The binder covers a surface where strands meet helices on the target, a plasmid stabilization system protein from Methanobacteriaceae. An exposed strand edge carries acidic side chains, while the neighbouring helices offer hydrophobic residues bordered by lysine and arginine.

Target sequence: MINMELEFKHSALKQLKSYKKKNPIAYKIIREQLGEVVKNPEDIRYKKVKRYPKYKRARKGNYRICFKVVDNCIYIGRIENRSKAYN

Starting nanobody sequence: DVQLVESGGGLVQPGGSLRLSCAASGRTSSISAMGWFRQAPGKEREFIGAINLDLGITYYALSEKGRFTISRDNSKNTLYLQMNSLRPEDTAVYYCAASTVDYTIRRKDFDYWGQGTLVTVSS

Structure prediction before any mutation:
Amino acid sequence: MINMELEFKHSALKQLKSYKKKNPIAYKIIREQLGEVVKNPEDIRYKKVKRYPKYKRARKGNYRICFKVVDNCIYIGRIENRSKAYN
Amino acid sequence: DVQLVESGGGLVQPGGSLRLSCAASGRTSSISAMGWFRQAPGKEREFIGAINLDLGITYYALSEKGRFTISRDNSKNTLYLQMNSLRPEDTAVYYCAASTVDYTIRRKDFDYWGQGTLVTVSS
Repeated sequence: MINMELEFKHSALKQLKSYKKKNPIAYKIIREQLGEVVKNPEDIRYKKVKRYPKYKRARKGNYRICFKVVDNCIYIGRIENRSKAYN
Repeated sequence: DVQLVESGGGLVQPGGSLRLSCAASGRTSSISAMGWFRQAPGKEREFIGAINLDLGITYYALSEKGRFTISRDNSKNTLYLQMNSLRPEDTAVYYCAASTVDYTIRRKDFDYWGQGTLVTVSS
């Protein structure tokens, strides 16, 4: 049995570290979402991203995690904040 | 610069329980993940599970069937493996391992290893 690895695009890792430092509440939400993705990355609730169909999107509240599964690795590509769309 | 010492191994009867400990010392603030592996005689080393300290996520190998629980001391210096309902096939040397590569969970990043503690499950 093989174990799925977890890797981050450099920019996504920078986003995550910034949330940890500057917005702990958002960081907690995002961290919990990451835990759910790692537990079951093939959950049918994760929808494909239209412009980048290898990616899926996990949503909770205003935060979305874009990720893909490649070669038994979960690759986190971006963290999105939907609330910025209203400015 | 990170040292790991396992303890708590020994002889246990089938159906028994055992709790292994892993004490970390040295540059422990650099540790981003800690995990457990095991190796039975003549077999390849097998991943059991790990804690990602940056994310607070505990991860178990899919072959694990809910008999093993990983936990950590609040001081962050000691990792535990609680093993229940032990079977003869659980006989192995159990290793604690650590990674200093932040946020990721990749087997190749576990660069620090203890010497191992032997668990024998036999009548």

The binder's CDR3 follows the strand: Ile105 pairs its backbone with target Leu6, and Arg106 forms a salt bridge with target Glu7. In CDR2, Leu55 and Ile57 rest against the target's helical Leu34 and Gly35, respectively. Each step mutates the best design so far, called the parent. All structures and binding effects here are computed, and would need experiments to confirm them.

## Step 1: Leu55, Tyr59 and Thr104

Relative to the parent, a binder with phenylalanine in place of Leu55 and serine in place of both Tyr59 and Thr104 is predicted to bind far worse. Of these parent residues, only Leu55 has a firm contact, with target Leu34. The variant cannot be placed reliably, so the loss cannot be traced to one mutation.

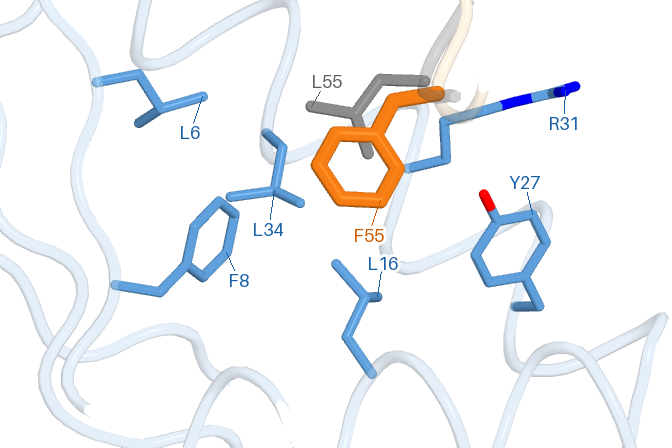
Phenylalanine (orange) in place of binder Leu55 (gray), with target residues including Tyr27, Arg31 and Leu34 in blue. The close-ups each come from a single predicted structure, whose polar contacts are dashed; the text counts only contacts that most of the models share.

## Step 2: Asn52, Gly56 and Asp109

The variant with leucine in place of Asn52, aspartate in place of Gly56 and asparagine in place of Asp109 shows a predicted affinity gain. Leu52 lies against target Phe8, where asparagine had no lasting contact. Asp56 forms a salt bridge with target Arg31, which glycine only grazed. Position 109 stays out of steady contact.

The pose also shifts. Binder Asp54 leaves target Tyr27 for Lys20, binder Leu55 reaches target Leu16, and binder Tyr103 gives up packing against target Phe8 and Leu13. The new hydrophobic contact and charge pair plausibly help, though neither is isolated. All three mutations are carried forward.

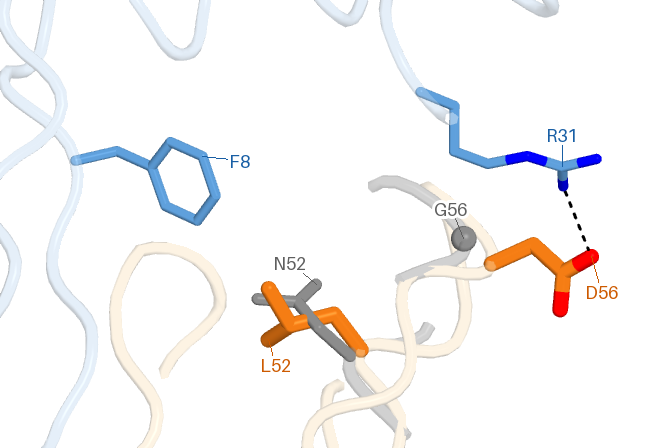
Aspartate in place of binder Gly56 and leucine in place of Asn52, by target Phe8 and Arg31, with the old binder overlaid on the new pose.

## Step 3: Ile57, Tyr103 and Arg106

With valine in place of Ile57, histidine in place of Tyr103 and asparagine in place of Arg106, the modelled complex seems more loosely bound. Val57 still touches target Leu34 but loses Arg31. His103 keeps the backbone bond to target Phe8 but loses contact with Glu7. Neutral Asn106 cannot retain the salt bridges to target Glu5 and Glu7. Any of these could contribute, and the parent stays.

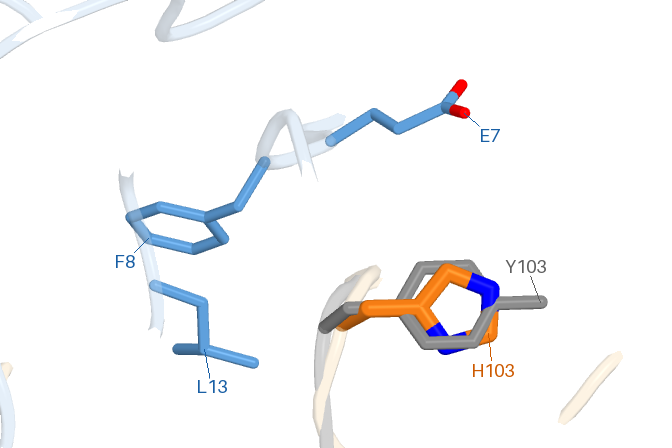
Histidine in place of binder Tyr103, near target Glu7, Phe8 and Leu13.

## Step 4: Asp54

Serine in place of Asp54 is expected to leave the binder holding the target about as tightly. The salt bridge to target Lys20 goes, the backbone hydrogen bond remains, and binder Leu55 gains contact with target Phe8 and Leu13. Either the bridge is worth little or the added packing offsets it. The parent keeps aspartate.

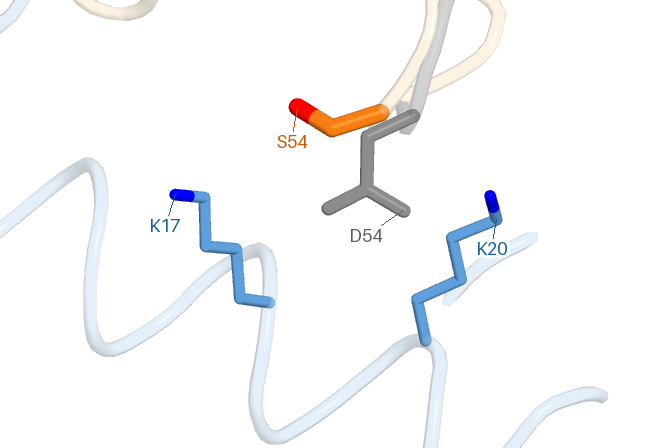
Serine in place of binder Asp54, near target Lys17 and Lys20.

## Step 5: Leu55

Relative to the parent, the design with glutamine in place of Leu55 is predicted to bind far worse. Leucine nestles against target Leu16, Lys17 and Tyr27, with a backbone hydrogen bond to Tyr27. A polar amide may suit this largely nonpolar patch poorly, but the variant yields no dependable pose to check. Leucine stays.

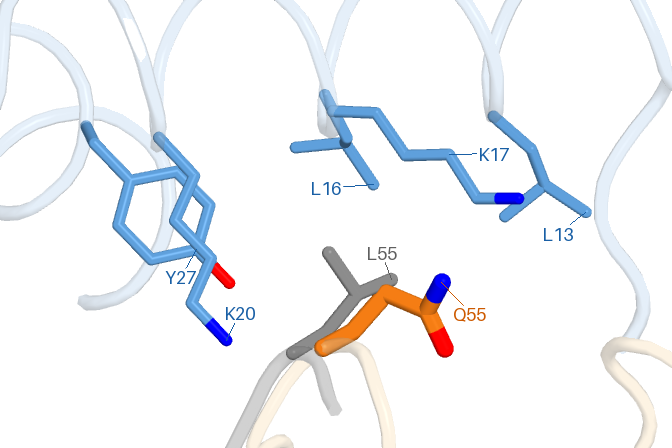
Glutamine in place of binder Leu55, near target Leu16, Lys17 and Tyr27.

## Step 6: Leu55

The variant with tyrosine in place of Leu55 shows a predicted affinity loss. Tyrosine keeps leucine's contacts and adds target Leu13. However, binder Asp54 loses its salt bridge to target Lys20, and binder Ile57 comes away from target Arg31. The bulkier ring may unsettle its neighbours in the loop, and it is not kept.

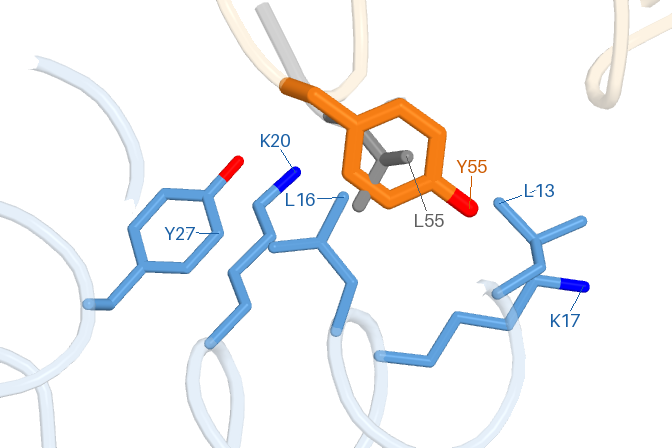
Tyrosine in place of binder Leu55, near target Leu13, Leu16, Lys17 and Tyr27.

## Step 7: Leu55

With threonine in place of Leu55, the modelled complex seems more loosely bound. The backbone bond to target Tyr27 survives, but leucine's packing disappears, as does binder Ile57's contact with target Arg31. The loop's aspartates find new salt bridges to target Lys17 and Lys20, which apparently cannot compensate for a shorter, more polar side chain. The parent stands.

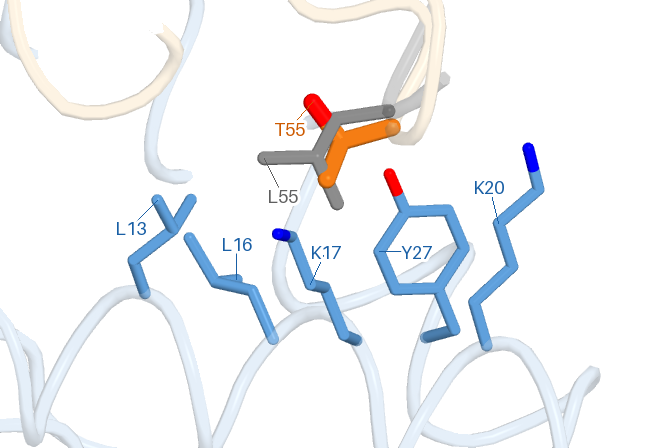
Threonine in place of binder Leu55, near target Leu16, Lys17, Lys20 and Tyr27.

## Step 8: Arg106

Tyrosine in place of Arg106 is expected to leave the binder holding the target less tightly. The ring still lies against target Glu5 and Cys73, and it touches and hydrogen-bonds to Glu7, but the salt bridges to these glutamates are gone. Binder Tyr103 also loses target Glu7. This acidic strand seems to prefer a positive partner, and arginine stays.

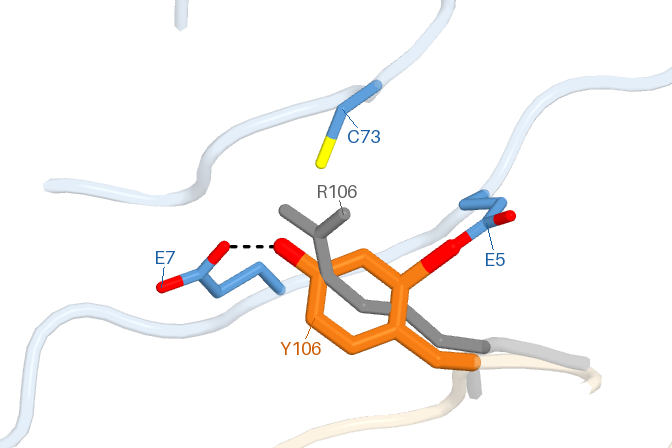
Tyrosine in place of binder Arg106, near target Glu5, Glu7 and Cys73.

## Step 9: Arg106

The variant with asparagine in place of Arg106, now on its own, shows a predicted affinity loss. Asparagine touches and hydrogen-bonds to target Glu5 but lacks arginine's charge and reach. Binder Tyr103 loses target Glu7, and binder Arg107 loses its backbone bond to target Glu5. The mutation is dropped, and it could account for the loss in step 3.

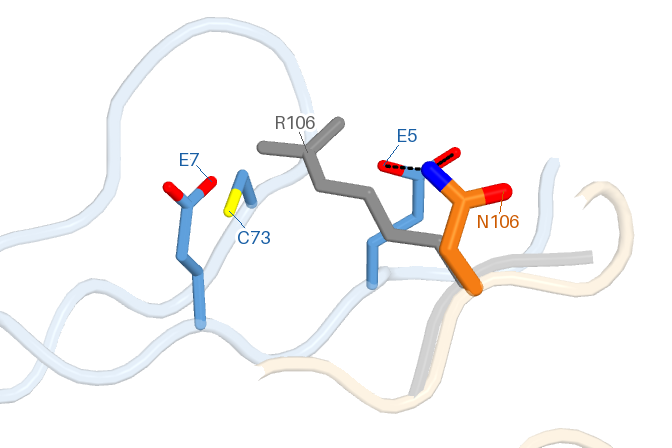
Asparagine in place of binder Arg106, near target Glu5, Glu7 and Cys73.

## Step 10: Leu55

Relative to the parent, the design with aspartate in place of Leu55 is predicted to bind worse. Hydrogen bonds to target Tyr27 and Arg31 replace leucine's packing, and binder Asp54 and Asp56 lose their salt bridges. Binder Tyr103 moves onto target Phe8, Leu13 and Leu16, perhaps explaining why aspartate costs less than glutamine. Leucine is retained.

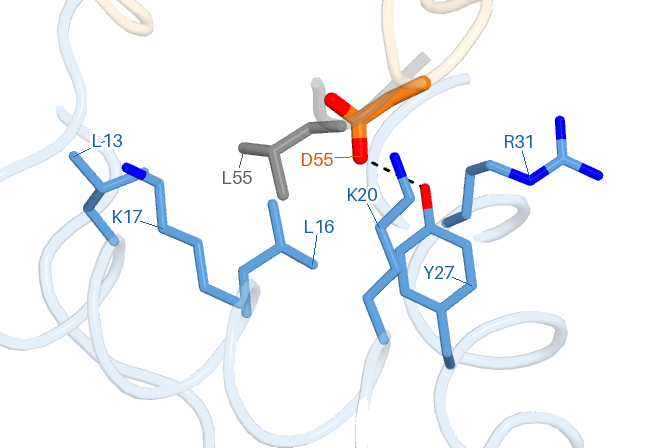
Aspartate in place of binder Leu55, near target Leu16, Lys20, Tyr27 and Arg31.

## Step 11: Ile57, Tyr59 and Thr104

With glutamate in place of Ile57, phenylalanine in place of Tyr59 and tyrosine in place of Thr104, the modelled complex seems far more loosely bound. The mutations put a charge where isoleucine meets target Leu34, and remove the hydroxyls through which Tyr59 and Thr104 bond to the backbone of target Met4 and Leu6. No reliable pose emerges to separate these effects, and none of the mutations is kept.

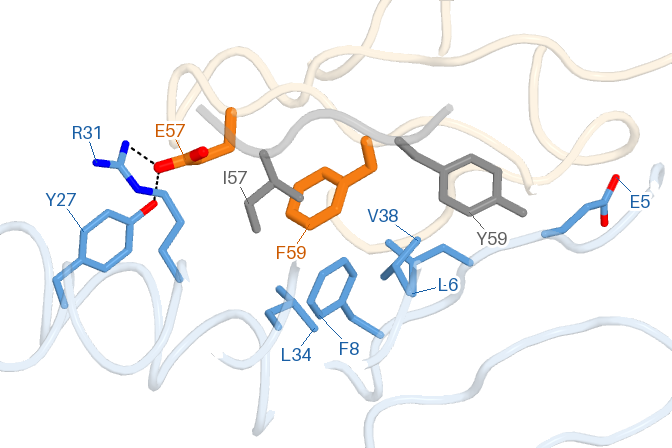
Phenylalanine in place of binder Tyr59 and glutamate in place of Ile57, near target Leu6, Arg31, Leu34 and Val38.

## Step 12: Asp56

Threonine in place of Asp56 is expected to weaken the binder's hold. The salt bridge with target Arg31 dwindles to a glancing touch, while binder Tyr103 trades target Glu7 for Leu13. This supports a real contribution from the negative charge introduced in step 2, and aspartate stays.

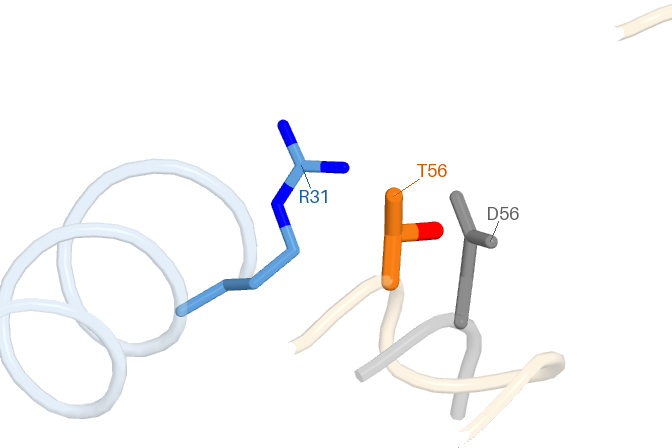
Threonine in place of binder Asp56, beside target Arg31.

## Step 13: Leu55, Ile57 and Thr104

Relative to the parent, a binder with glycine in place of Leu55 and valine in place of both Ile57 and Thr104 is predicted to bind far worse. CDR2 loses nonpolar bulk that faced the target's helices, and Val104 lacks the hydroxyl that bonded to target Leu6. Losing leucine is a likely contributor, but the pose is too uncertain to say more. The parent is unchanged.

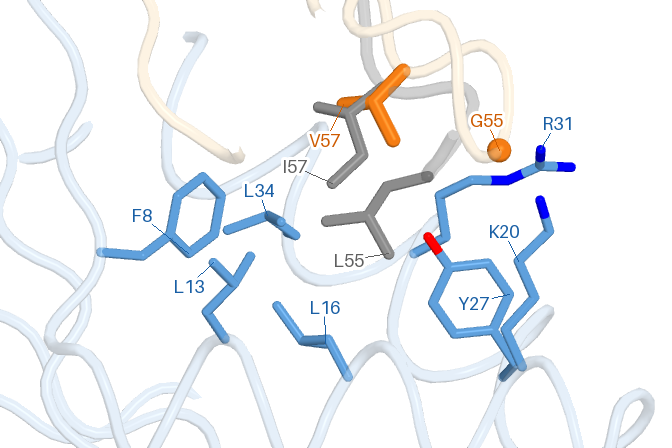
Glycine in place of binder Leu55 and valine in place of Ile57, overlaid on the parent's pose near target Leu16, Tyr27 and Leu34.

## Step 14: Ile57

The variant with threonine in place of Ile57 shows a large predicted affinity loss. Isoleucine presses against target Arg31 and Leu34, whereas threonine finds no stable contact. Binder Leu55 also loses target Lys17, and binder Tyr103 loses target Glu7 and its backbone bond to Phe8. Hydrophobic bulk here may help seat both loops, and threonine is dropped.

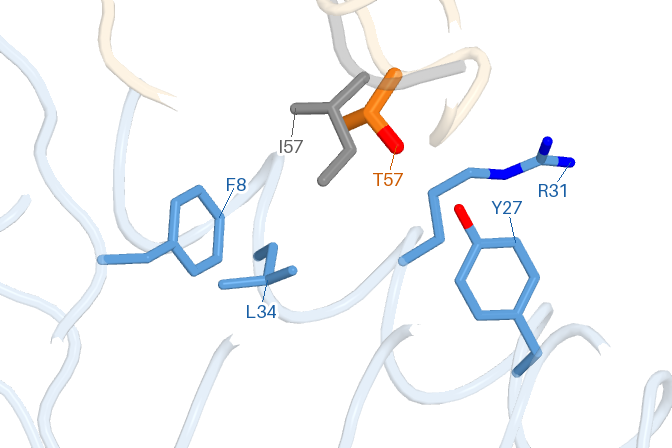
Threonine in place of binder Ile57, near target Phe8, Tyr27, Arg31 and Leu34.

## Step 15: Thr104

With alanine in place of Thr104, the modelled complex seems more tightly bound. Alanine stays against target Glu7 but gives up threonine's hydrogen bond to the backbone of target Leu6. Nothing new forms, so the contacts do not explain the gain. Ala104 joins the parent.

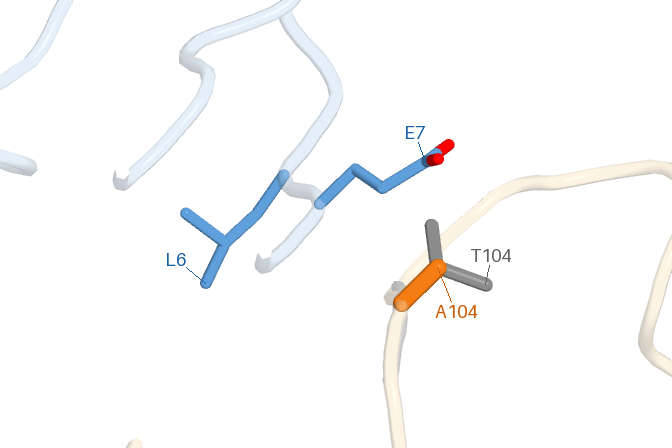
Alanine in place of binder Thr104, near target Leu6 and Glu7.

## Step 16: Ile57

Phenylalanine in place of Ile57 is expected to leave the binder holding the target more tightly. In the current parent, isoleucine touches target Phe8 and Leu34. The ring instead spans target Leu6, Arg31, Leu34, Gly35 and Val38, probably filling the space between strand and helix more fully. Binder Leu55 adds target Phe8 and Leu13, and binder Asp54 trades its backbone bond to target Lys20 for a salt bridge with Lys17. Phe57 is carried forward.

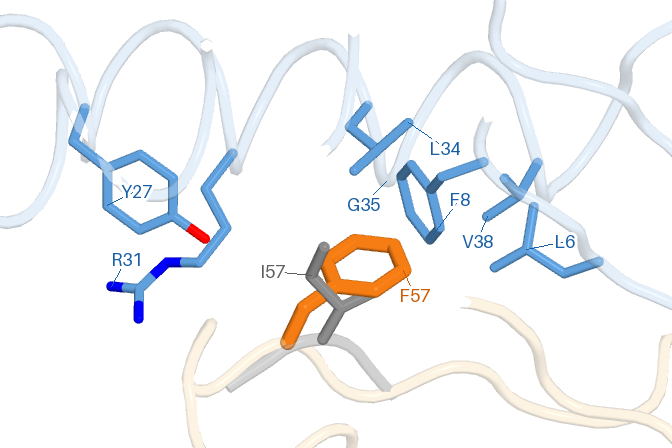
Phenylalanine in place of binder Ile57, near target Leu6, Arg31, Leu34, Gly35 and Val38.

## Step 17: Asp56, Ala104 and Arg106

Relative to the parent, a binder with tyrosine in place of Asp56, phenylalanine in place of Ala104 and asparagine in place of Arg106 is predicted to bind worse. Tyr56 reaches target Lys20 and Phe104 reaches target Glu5, but the salt bridges to target Arg31, Glu5 and Glu7 vanish. Binder Leu55 and Phe57 also lose some packing. The result fits the earlier single mutations at 56 and 106, and the parent stays.

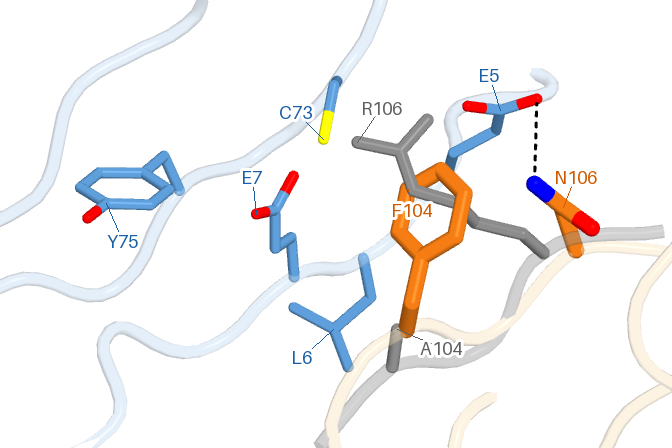
Asparagine in place of binder Arg106 and phenylalanine in place of Ala104, near target Glu5, Glu7 and Tyr75.

## Step 18: Asp54, Ala104 and Ile105

The variant with glutamine in place of Asp54 and histidine in place of both Ala104 and Ile105 shows a predicted affinity loss. Gln54 reduces the salt bridge with target Lys17 to a hydrogen bond, while His104 adds a bond to target Glu7. His105 keeps its backbone pairing but moves its side chain from target Leu6 to Phe8. Binder Phe57 and Tyr59 lose target Leu6 and Met4, respectively. Poorer coverage there may be the cause, though no mutation is isolated. None is kept.

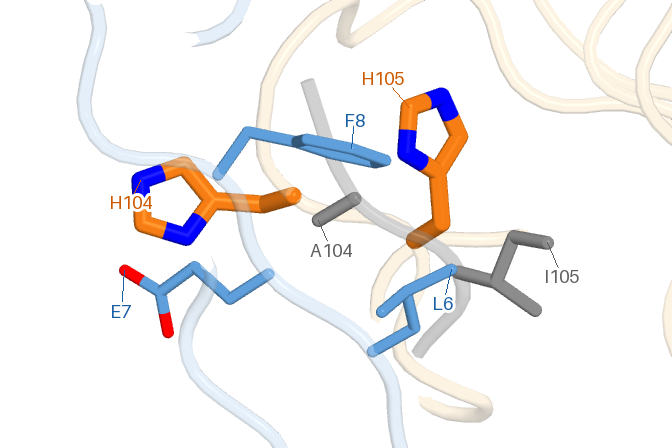
Histidine in place of both binder Ile105 and Ala104, near target Leu6, Glu7 and Phe8.

## The resulting design

The best design is the parent from step 16, predicted to bind far better than the start. It carries Leu52, Asp56, Phe57, Ala104 and Asn109.

Final sequence: DVQLVESGGGLVQPGGSLRLSCAASGRTSSISAMGWFRQAPGKEREFIGAILLDLDFTYYALSEKGRFTISRDNSKNTLYLQMNSLRPEDTAVYYCAASTVDYAIRRKNFDYWGQGTLVTVSS

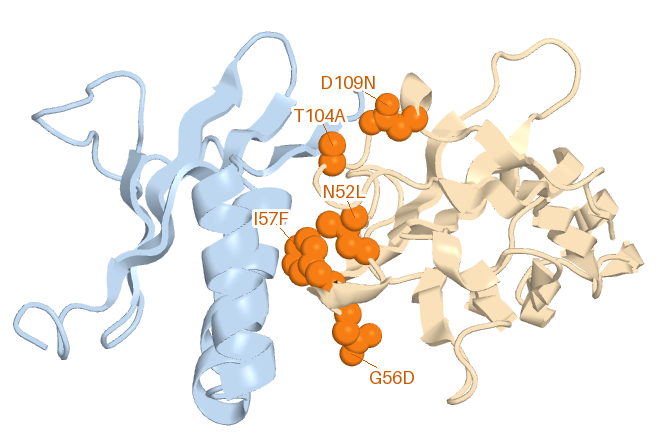
The final complex, with the target pale blue, the binder pale orange and side chains that differ from the start as orange spheres.

## What this target wants

The predictions favor a hydrophobic centre in CDR2. Binder Leu55 covers target Phe8, Leu13, Leu16 and Tyr27, and outperforms both polar replacements and the larger tyrosine. Position 57 favors a large nonpolar side chain against target Leu6, Leu34 and Val38, with phenylalanine ahead of isoleucine and threonine far behind. Binder Leu52 and Tyr59 extend this surface, though neither is tested alone.

Around that centre, the predictions favor complementary charges: aspartate at 56 for target Arg31, and arginine at 106 for target Glu5 and Glu7. The charge at 54 appears less important. Binder Tyr103 and Ile105 pair their backbones with the target's strand, and between them alanine is preferred to threonine. Larger residues at 104 appear only in losing combinations, so their own effect is unknown.

The changes to avoid are polar residues at 55 or 57 and loss of charge at 56 or 106, even when the replacement offers new contacts of its own.